# Substitutions in a minibinder against an actinomycete ankyrin repeat protein

The target was an ankyrin repeat domain-containing protein from Actinomycetes.

Target sequence: MTPAHRAVENKDLPRLRRLLDDGVDVEEVDGGLTLLQHAIDVELDEHIQTGEPLHVDVTAYLLARGADPLASPGGGAPPAGAASPAGGGSSCGGGSPGGGGTASALHMARVGGHWLAVSLMESWAERGR

Starting minibinder sequence: QHFNFHGASHLSRRQKQSLVNMFNAARTLLEMAESKRERREIKAVAEAIKRVFRKQLVDATEFEKLIQ

Every structure and outcome described here was computed, and none was measured.

## 1. S18D, M22Q and L29K

Together, S18D, M22Q and L29K were predicted to diminish binding severely. In the binder's first helix, Ser18 had rested against target Trp115 and Leu116, Met22 against target Val56 and Leu116, and Leu29 against target Ala60 and Tyr61. Charged or polar replacements probably suited these largely nonpolar surfaces badly, but the design could not be placed reliably on the target. The starting design remained the incumbent.

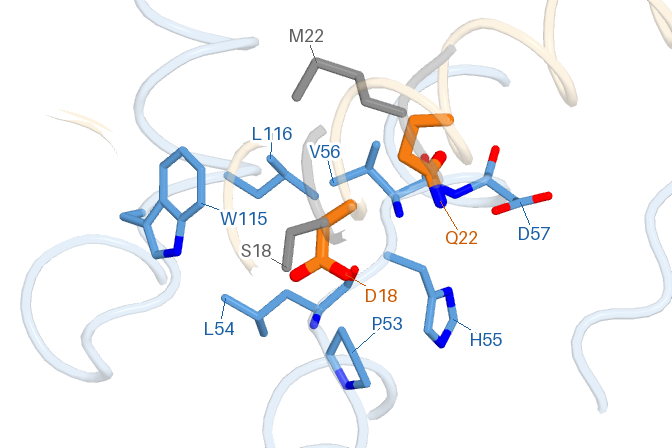
M22Q and S18D overlaid on the earlier design's pose, with old side chains gray, new ones orange and target residues, including Val56, Trp115 and Leu116, blue. Here and below, any dashes link polar atoms that lie close in one sampled model; a bond that most other predictions lack is treated as absent in the text.

## 2. S18N, M22I and E38G

With S18N, M22I and E38G, predicted binding was much weaker. Binder Asn18 lacked the serine's hydrogen bond to the backbone of target Leu54, and Gly38 gave up a salt bridge to target Arg17, although Ile22 newly reached target Leu120. Binder Arg14, Leu19 and Asn21 also lost contacts, suggesting a less well seated first helix. No single substitution could be blamed.

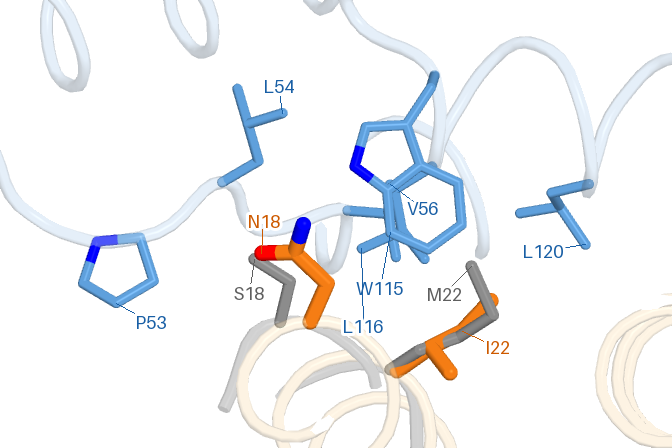
S18N and M22I near target Leu54, Val56, Trp115, Leu116 and Leu120.

## 3. L29Y, E41V and R51S

The design carrying L29Y, E41V and R51S was a far poorer predicted binder. Binder Tyr29 added hydrogen bonds to the backbone of target Val56 and Asp57, but binder Ala25 lost contact with those residues. In the second helix, Val41 lay against target Ala64, while Ser51 lacked the arginine's hydrogen bonding to target Ser123 and contact with target Arg127. Any of the three substitutions could have contributed.

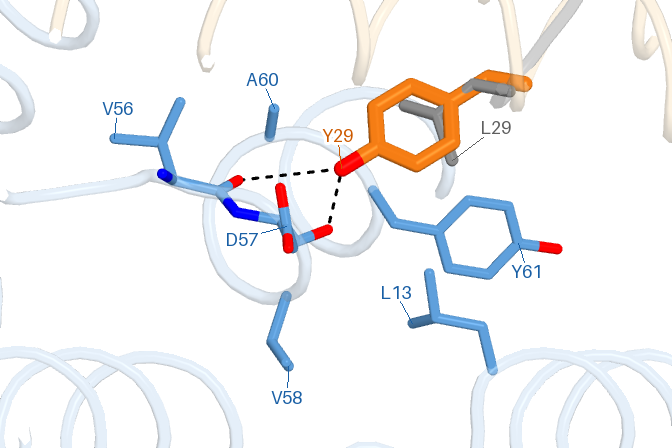
L29Y among target Leu13, Val56, Asp57, Ala60 and Tyr61.

## 4. S18I

S18I alone reduced predicted binding. Isoleucine still touched target Trp115 and Leu116 but could not hydrogen-bond to target Leu54. Binder Arg14 also lost its bond to the backbone of target Gly51, and binder Gln15 left target Trp115. The larger, branched side chain may have wedged this end of the helix away.

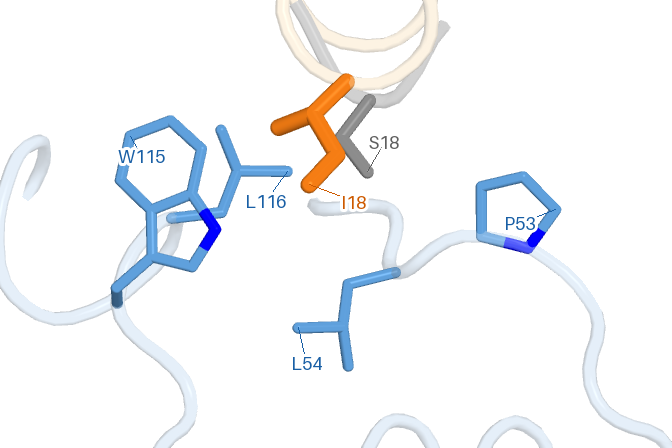
S18I beside target Pro53, Leu54, Trp115 and Leu116.

## 5. N21Y

The N21Y design was inferior by the score. Binder Asn21 had hydrogen-bonded to the backbone of target Leu54 and touched target His55, whereas tyrosine only lay against target Pro53 and His55. The bond from binder Arg14 to target Gly51 disappeared too, so the large ring may have disturbed the fit along this target loop.

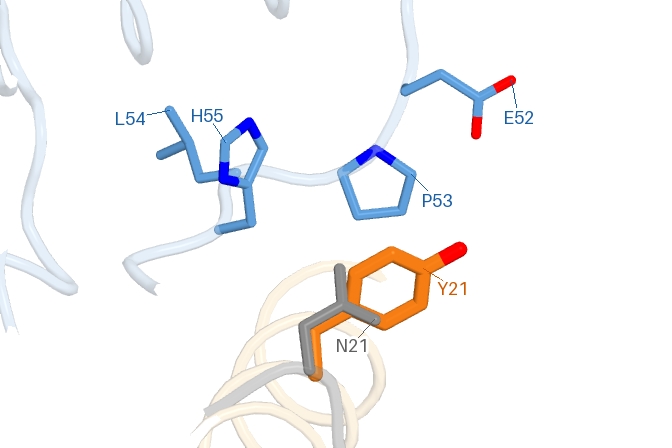
N21Y along target Glu52, Pro53, Leu54 and His55.

## 6. L29H

L29H was predicted to boost binding, and this design became the incumbent. Histidine preserved the leucine's packing against target Ala60 and Tyr61 while adding a hydrogen bond to the backbone of target Asp57. A compact ring that both packs and bonds plausibly suited this partly polar spot. Tyrosine had also bonded there in design 3, but was larger and came with other substitutions.

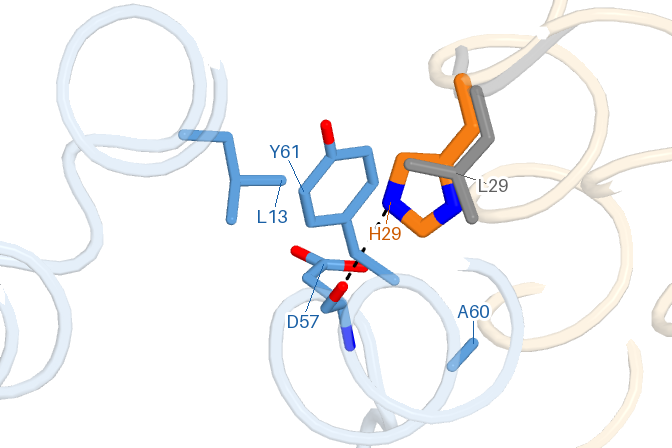
L29H with target Leu13, Asp57, Ala60 and Tyr61.

## 7. E41I

Adding E41I to the new incumbent weakened predicted binding. Binder Glu41 had only grazed target Ala64 and Arg65. Isoleucine settled against that alanine, while binder Met32 lost contact with target Tyr61. An acidic side chain near the target's arginine may have been worth more than a small nonpolar contact, even without a steady salt bridge.

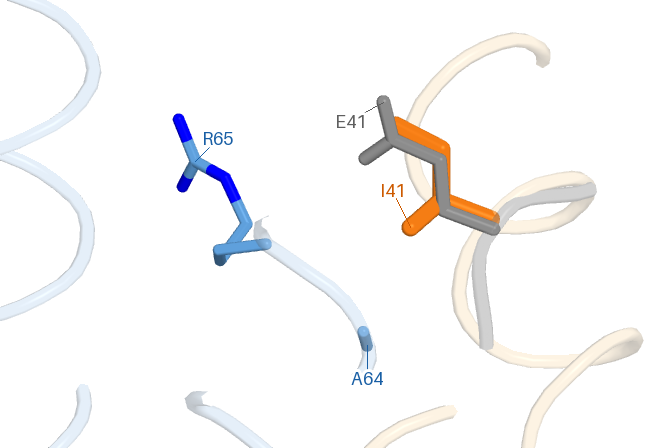
E41I opposite target Ala64 and Arg65.

## 8. A48E, I49M and A60T

Combining A48E, I49M and A60T gave a better predicted binder, and all three were carried forward with L29H. Binder Glu48 hydrogen-bonded to target Ser123, as alanine had through its backbone, and extended to target Arg127, although binder Arg51 lost its bonding to that serine. Binder Met49 packed against target Leu120, which isoleucine had scarcely reached in the previous incumbent. Binder position 60, in a loop, made no lasting contact before or after. Fuller packing along the second helix was a plausible cause, though no substitution was tested alone.

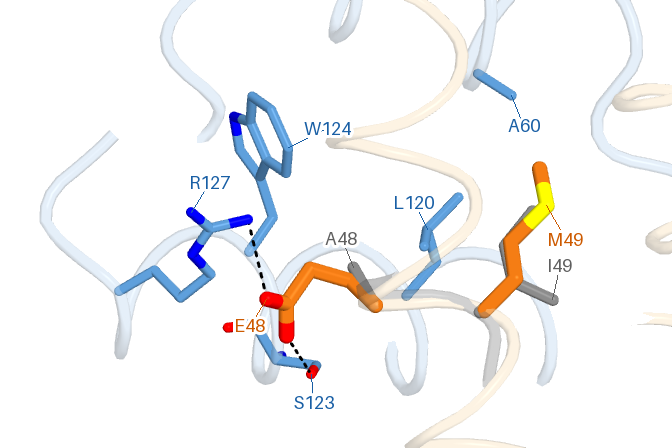
A48E and I49M facing target Leu120, Ser123, Trp124 and Arg127.

## 9. S18F

Predicted binding was greatly reduced by S18F. Phenylalanine touched target Leu54, Trp115 and Leu116, as serine had, but without the hydrogen bond. Binder Gln15 and Leu19 both came off target Trp115, and binder Arg14 released target Gly51. As with isoleucine, the pattern suggested too little room for a bulky side chain.

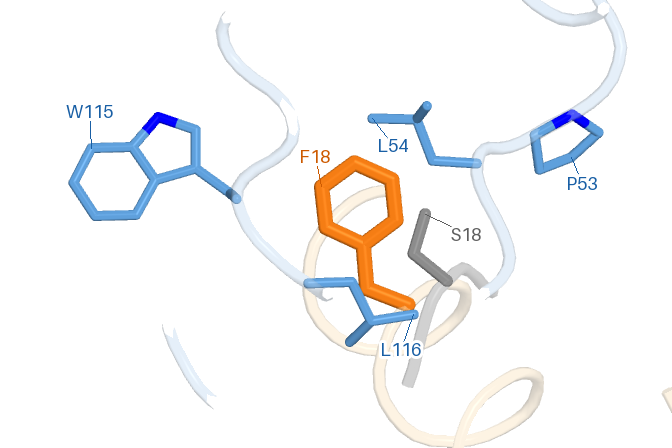
S18F near target Pro53, Leu54, Trp115 and Leu116.

## 10. N21V, E34W and E41G

N21V, E34W and E41G made a poorer predicted binder. Binder Val21 kept contact with target His55 but lost the asparagine's bonds to the backbone of target Pro53 and Leu54. Trp34, in the loop between the binder's helices, touched target Arg17 without the former salt bridge, and Gly41 removed the acid near target Arg65. Weaker charge pairing was one possible cause among these simultaneous changes.

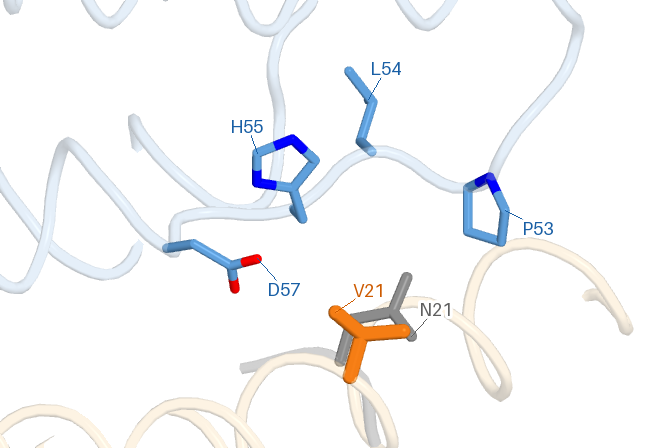
N21V beside target Pro53, Leu54, His55 and Asp57.

## 11. E48S

E48S left predicted binding essentially unchanged, so the incumbent kept Glu48. Serine bonded through its backbone to target Ser123 and still touched target Trp124, but fell short of target Arg127. Binder Arg51 regained a hydrogen bond to target Ser123, perhaps compensating. Glutamate therefore appeared dispensable, which hinted at a role for binder Met49 in design 8 without proving it.

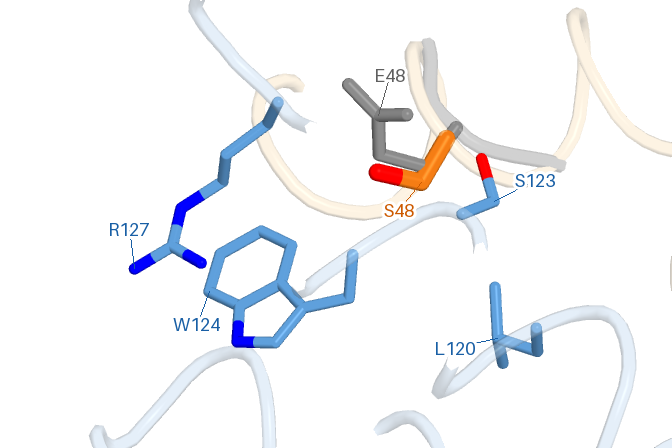
E48S with target Leu120, Ser123, Trp124 and Arg127.

## 12. I42L

The I42L design was about level with the incumbent by the score and was not adopted. In the binder's second helix, Ile42 had only brushed target Ala64, whereas leucine packed against both that residue and target Tyr61. Binder Met32 meanwhile lost contact with target Arg17, so gains and losses may have cancelled.

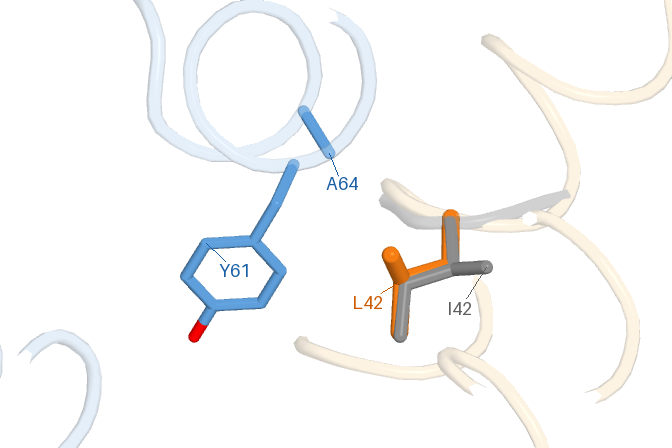
I42L next to target Tyr61 and Ala64.

## 13. Q15F

Q15F was predicted to diminish binding. At this position early in the binder's first helix, both glutamine and phenylalanine lay against target Trp115, so an aromatic partner for the tryptophan brought no benefit. Contacts elsewhere shifted little and did not clearly explain the loss.

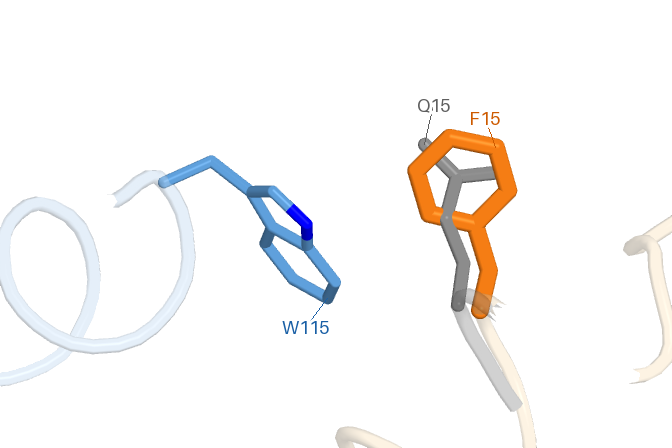
Q15F against target Trp115.

## 14. S18G

With S18G, predicted binding was about the same, and the incumbent retained Ser18. Glycine lost the hydrogen bond to target Leu54 and only skimmed the surrounding surface. Set beside the isoleucine and phenylalanine designs, this implied that small size mattered more here than the serine's hydrogen bond.

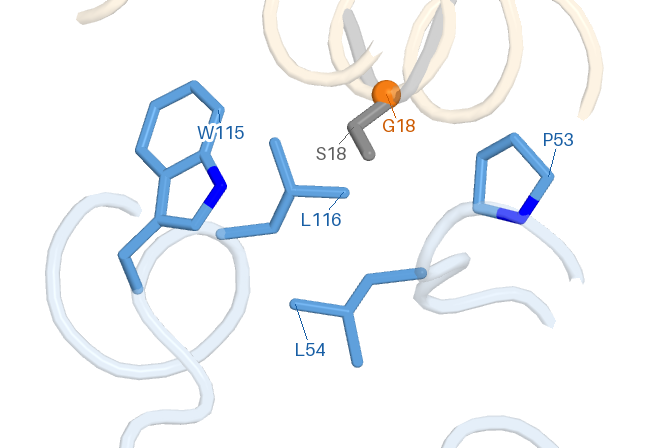
S18G among target Pro53, Leu54, Trp115 and Leu116.

## 15. N21L, E48Q and K55N

N21L, E48Q and K55N together had no clear effect on predicted binding and were not kept. Binder Leu21 rested on target Pro53 and His55 without the asparagine's hydrogen bonds, and Gln48 reproduced the glutamate's contacts without its charge. Binder Asn55 lost only a marginal contact with target Glu126. All three positions seemed tolerant, although opposing effects could not be excluded.

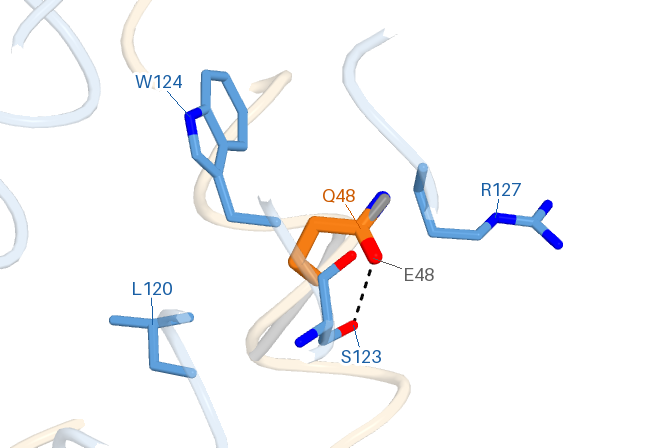
E48Q facing target Leu120, Ser123, Trp124 and Arg127.

## 16. N21H

N21H yielded a comparable predicted binder, leaving the incumbent in place. Histidine touched target Pro53 but gave up the asparagine's bonds to the target backbone and its contact with target His55. Those bonds thus appeared optional, making bulk the likelier problem with tyrosine in design 5.

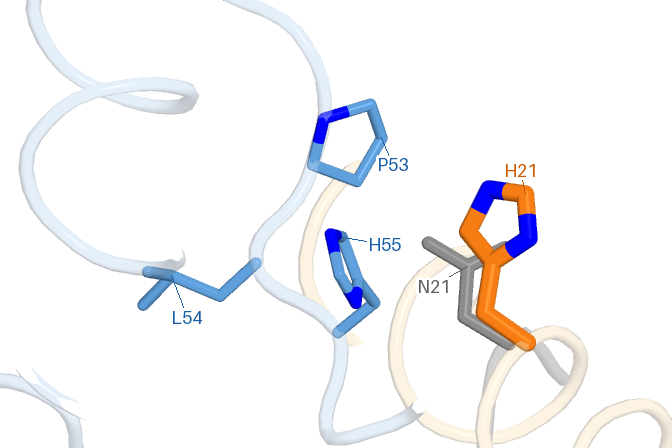
N21H along target Pro53, Leu54 and His55.

## 17. S18T, M22R and E48S

The design with S18T, M22R and E48S was far inferior by the score. No reliable bound arrangement emerged, so its contacts were unknown. Because E48S alone had been neutral, suspicion fell on the first helix: binder Arg22 put a charge where methionine had covered target Val56 and Leu116, and Thr18 added a branch at an apparently tight position.

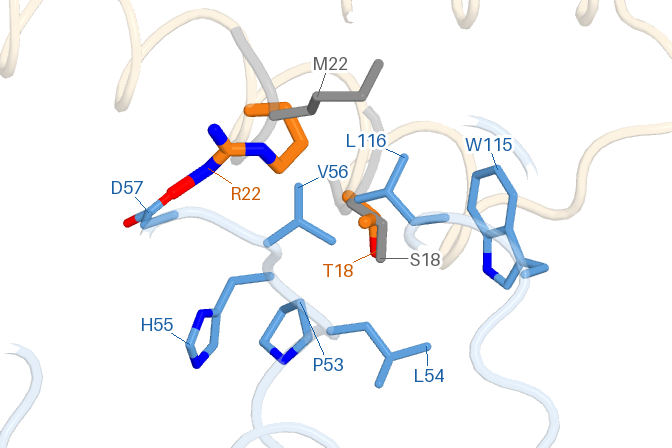
M22R and S18T overlaid on the earlier design's pose, near target Leu54, Val56, Trp115 and Leu116.

## 18. M32I

After M32I, predicted binding was effectively unchanged, and the substitution was not retained. At the end of the binder's first helix, Met32 had spanned target Leu13, Pro14, Arg17 and Tyr61. The shorter isoleucine reached only the leucine and tyrosine, which apparently sufficed.

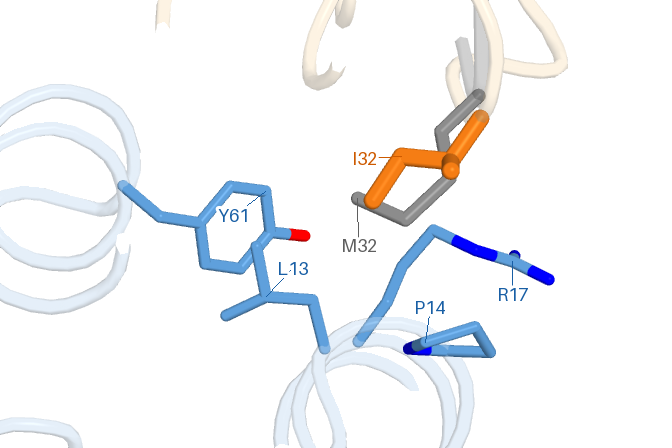
M32I with target Leu13, Pro14, Arg17 and Tyr61.

## The best design and what the predictions favored

Design 8, carrying L29H, A48E, I49M and A60T, was the best overall. Its predicted binding was far stronger than that of the starting design, and its interface was modelled with confidence.

Final sequence: QHFNFHGASHLSRRQKQSLVNMFNAARTHLEMAESKRERREIKAVAEEMKRVFRKQLVDTTEFEKLIQ

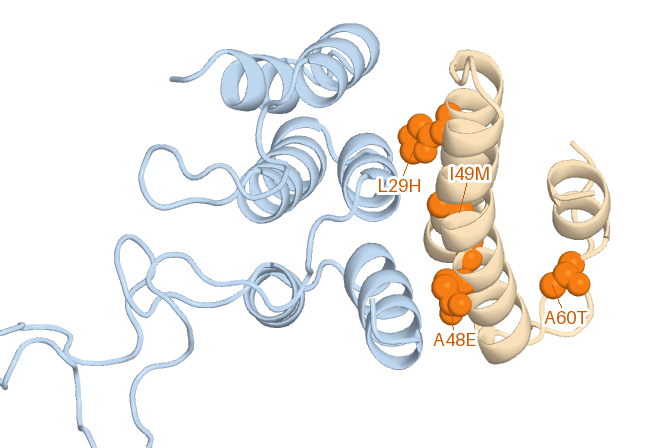
The whole final complex, with the target pale blue, the binder pale orange and side chains that differ from the start as orange spheres.

On the binder's first helix, the predictions favored a very small residue at position 18, either serine or glycine, and histidine at 29 to pack against target Ala60 and Tyr61 while bonding to the backbone of target Asp57. Methionine at 22, covering target Val56 and Leu116, was the safest choice, although it was only ever replaced alongside position 18. Position 32 accepted methionine or isoleucine, and 21 accepted asparagine, histidine or, in combination, leucine.

On the second helix, the favored design set binder Met49 against target Leu120. Binder Ala44 and Val45 met target Trp124 and binder Val52 met target Ser119, but these were never varied. Position 48 took glutamate, glutamine or serine, each bonding to target Ser123. Acids at binder positions 34 and 38, paired with target Arg17, and at 41, near target Arg65, seemed worth keeping, though only 41 was tested alone.

The predictions disfavored bulk at binder position 18, phenylalanine at 15, tyrosine at 21, isoleucine at 41 and, less certainly, polar or charged residues at 22.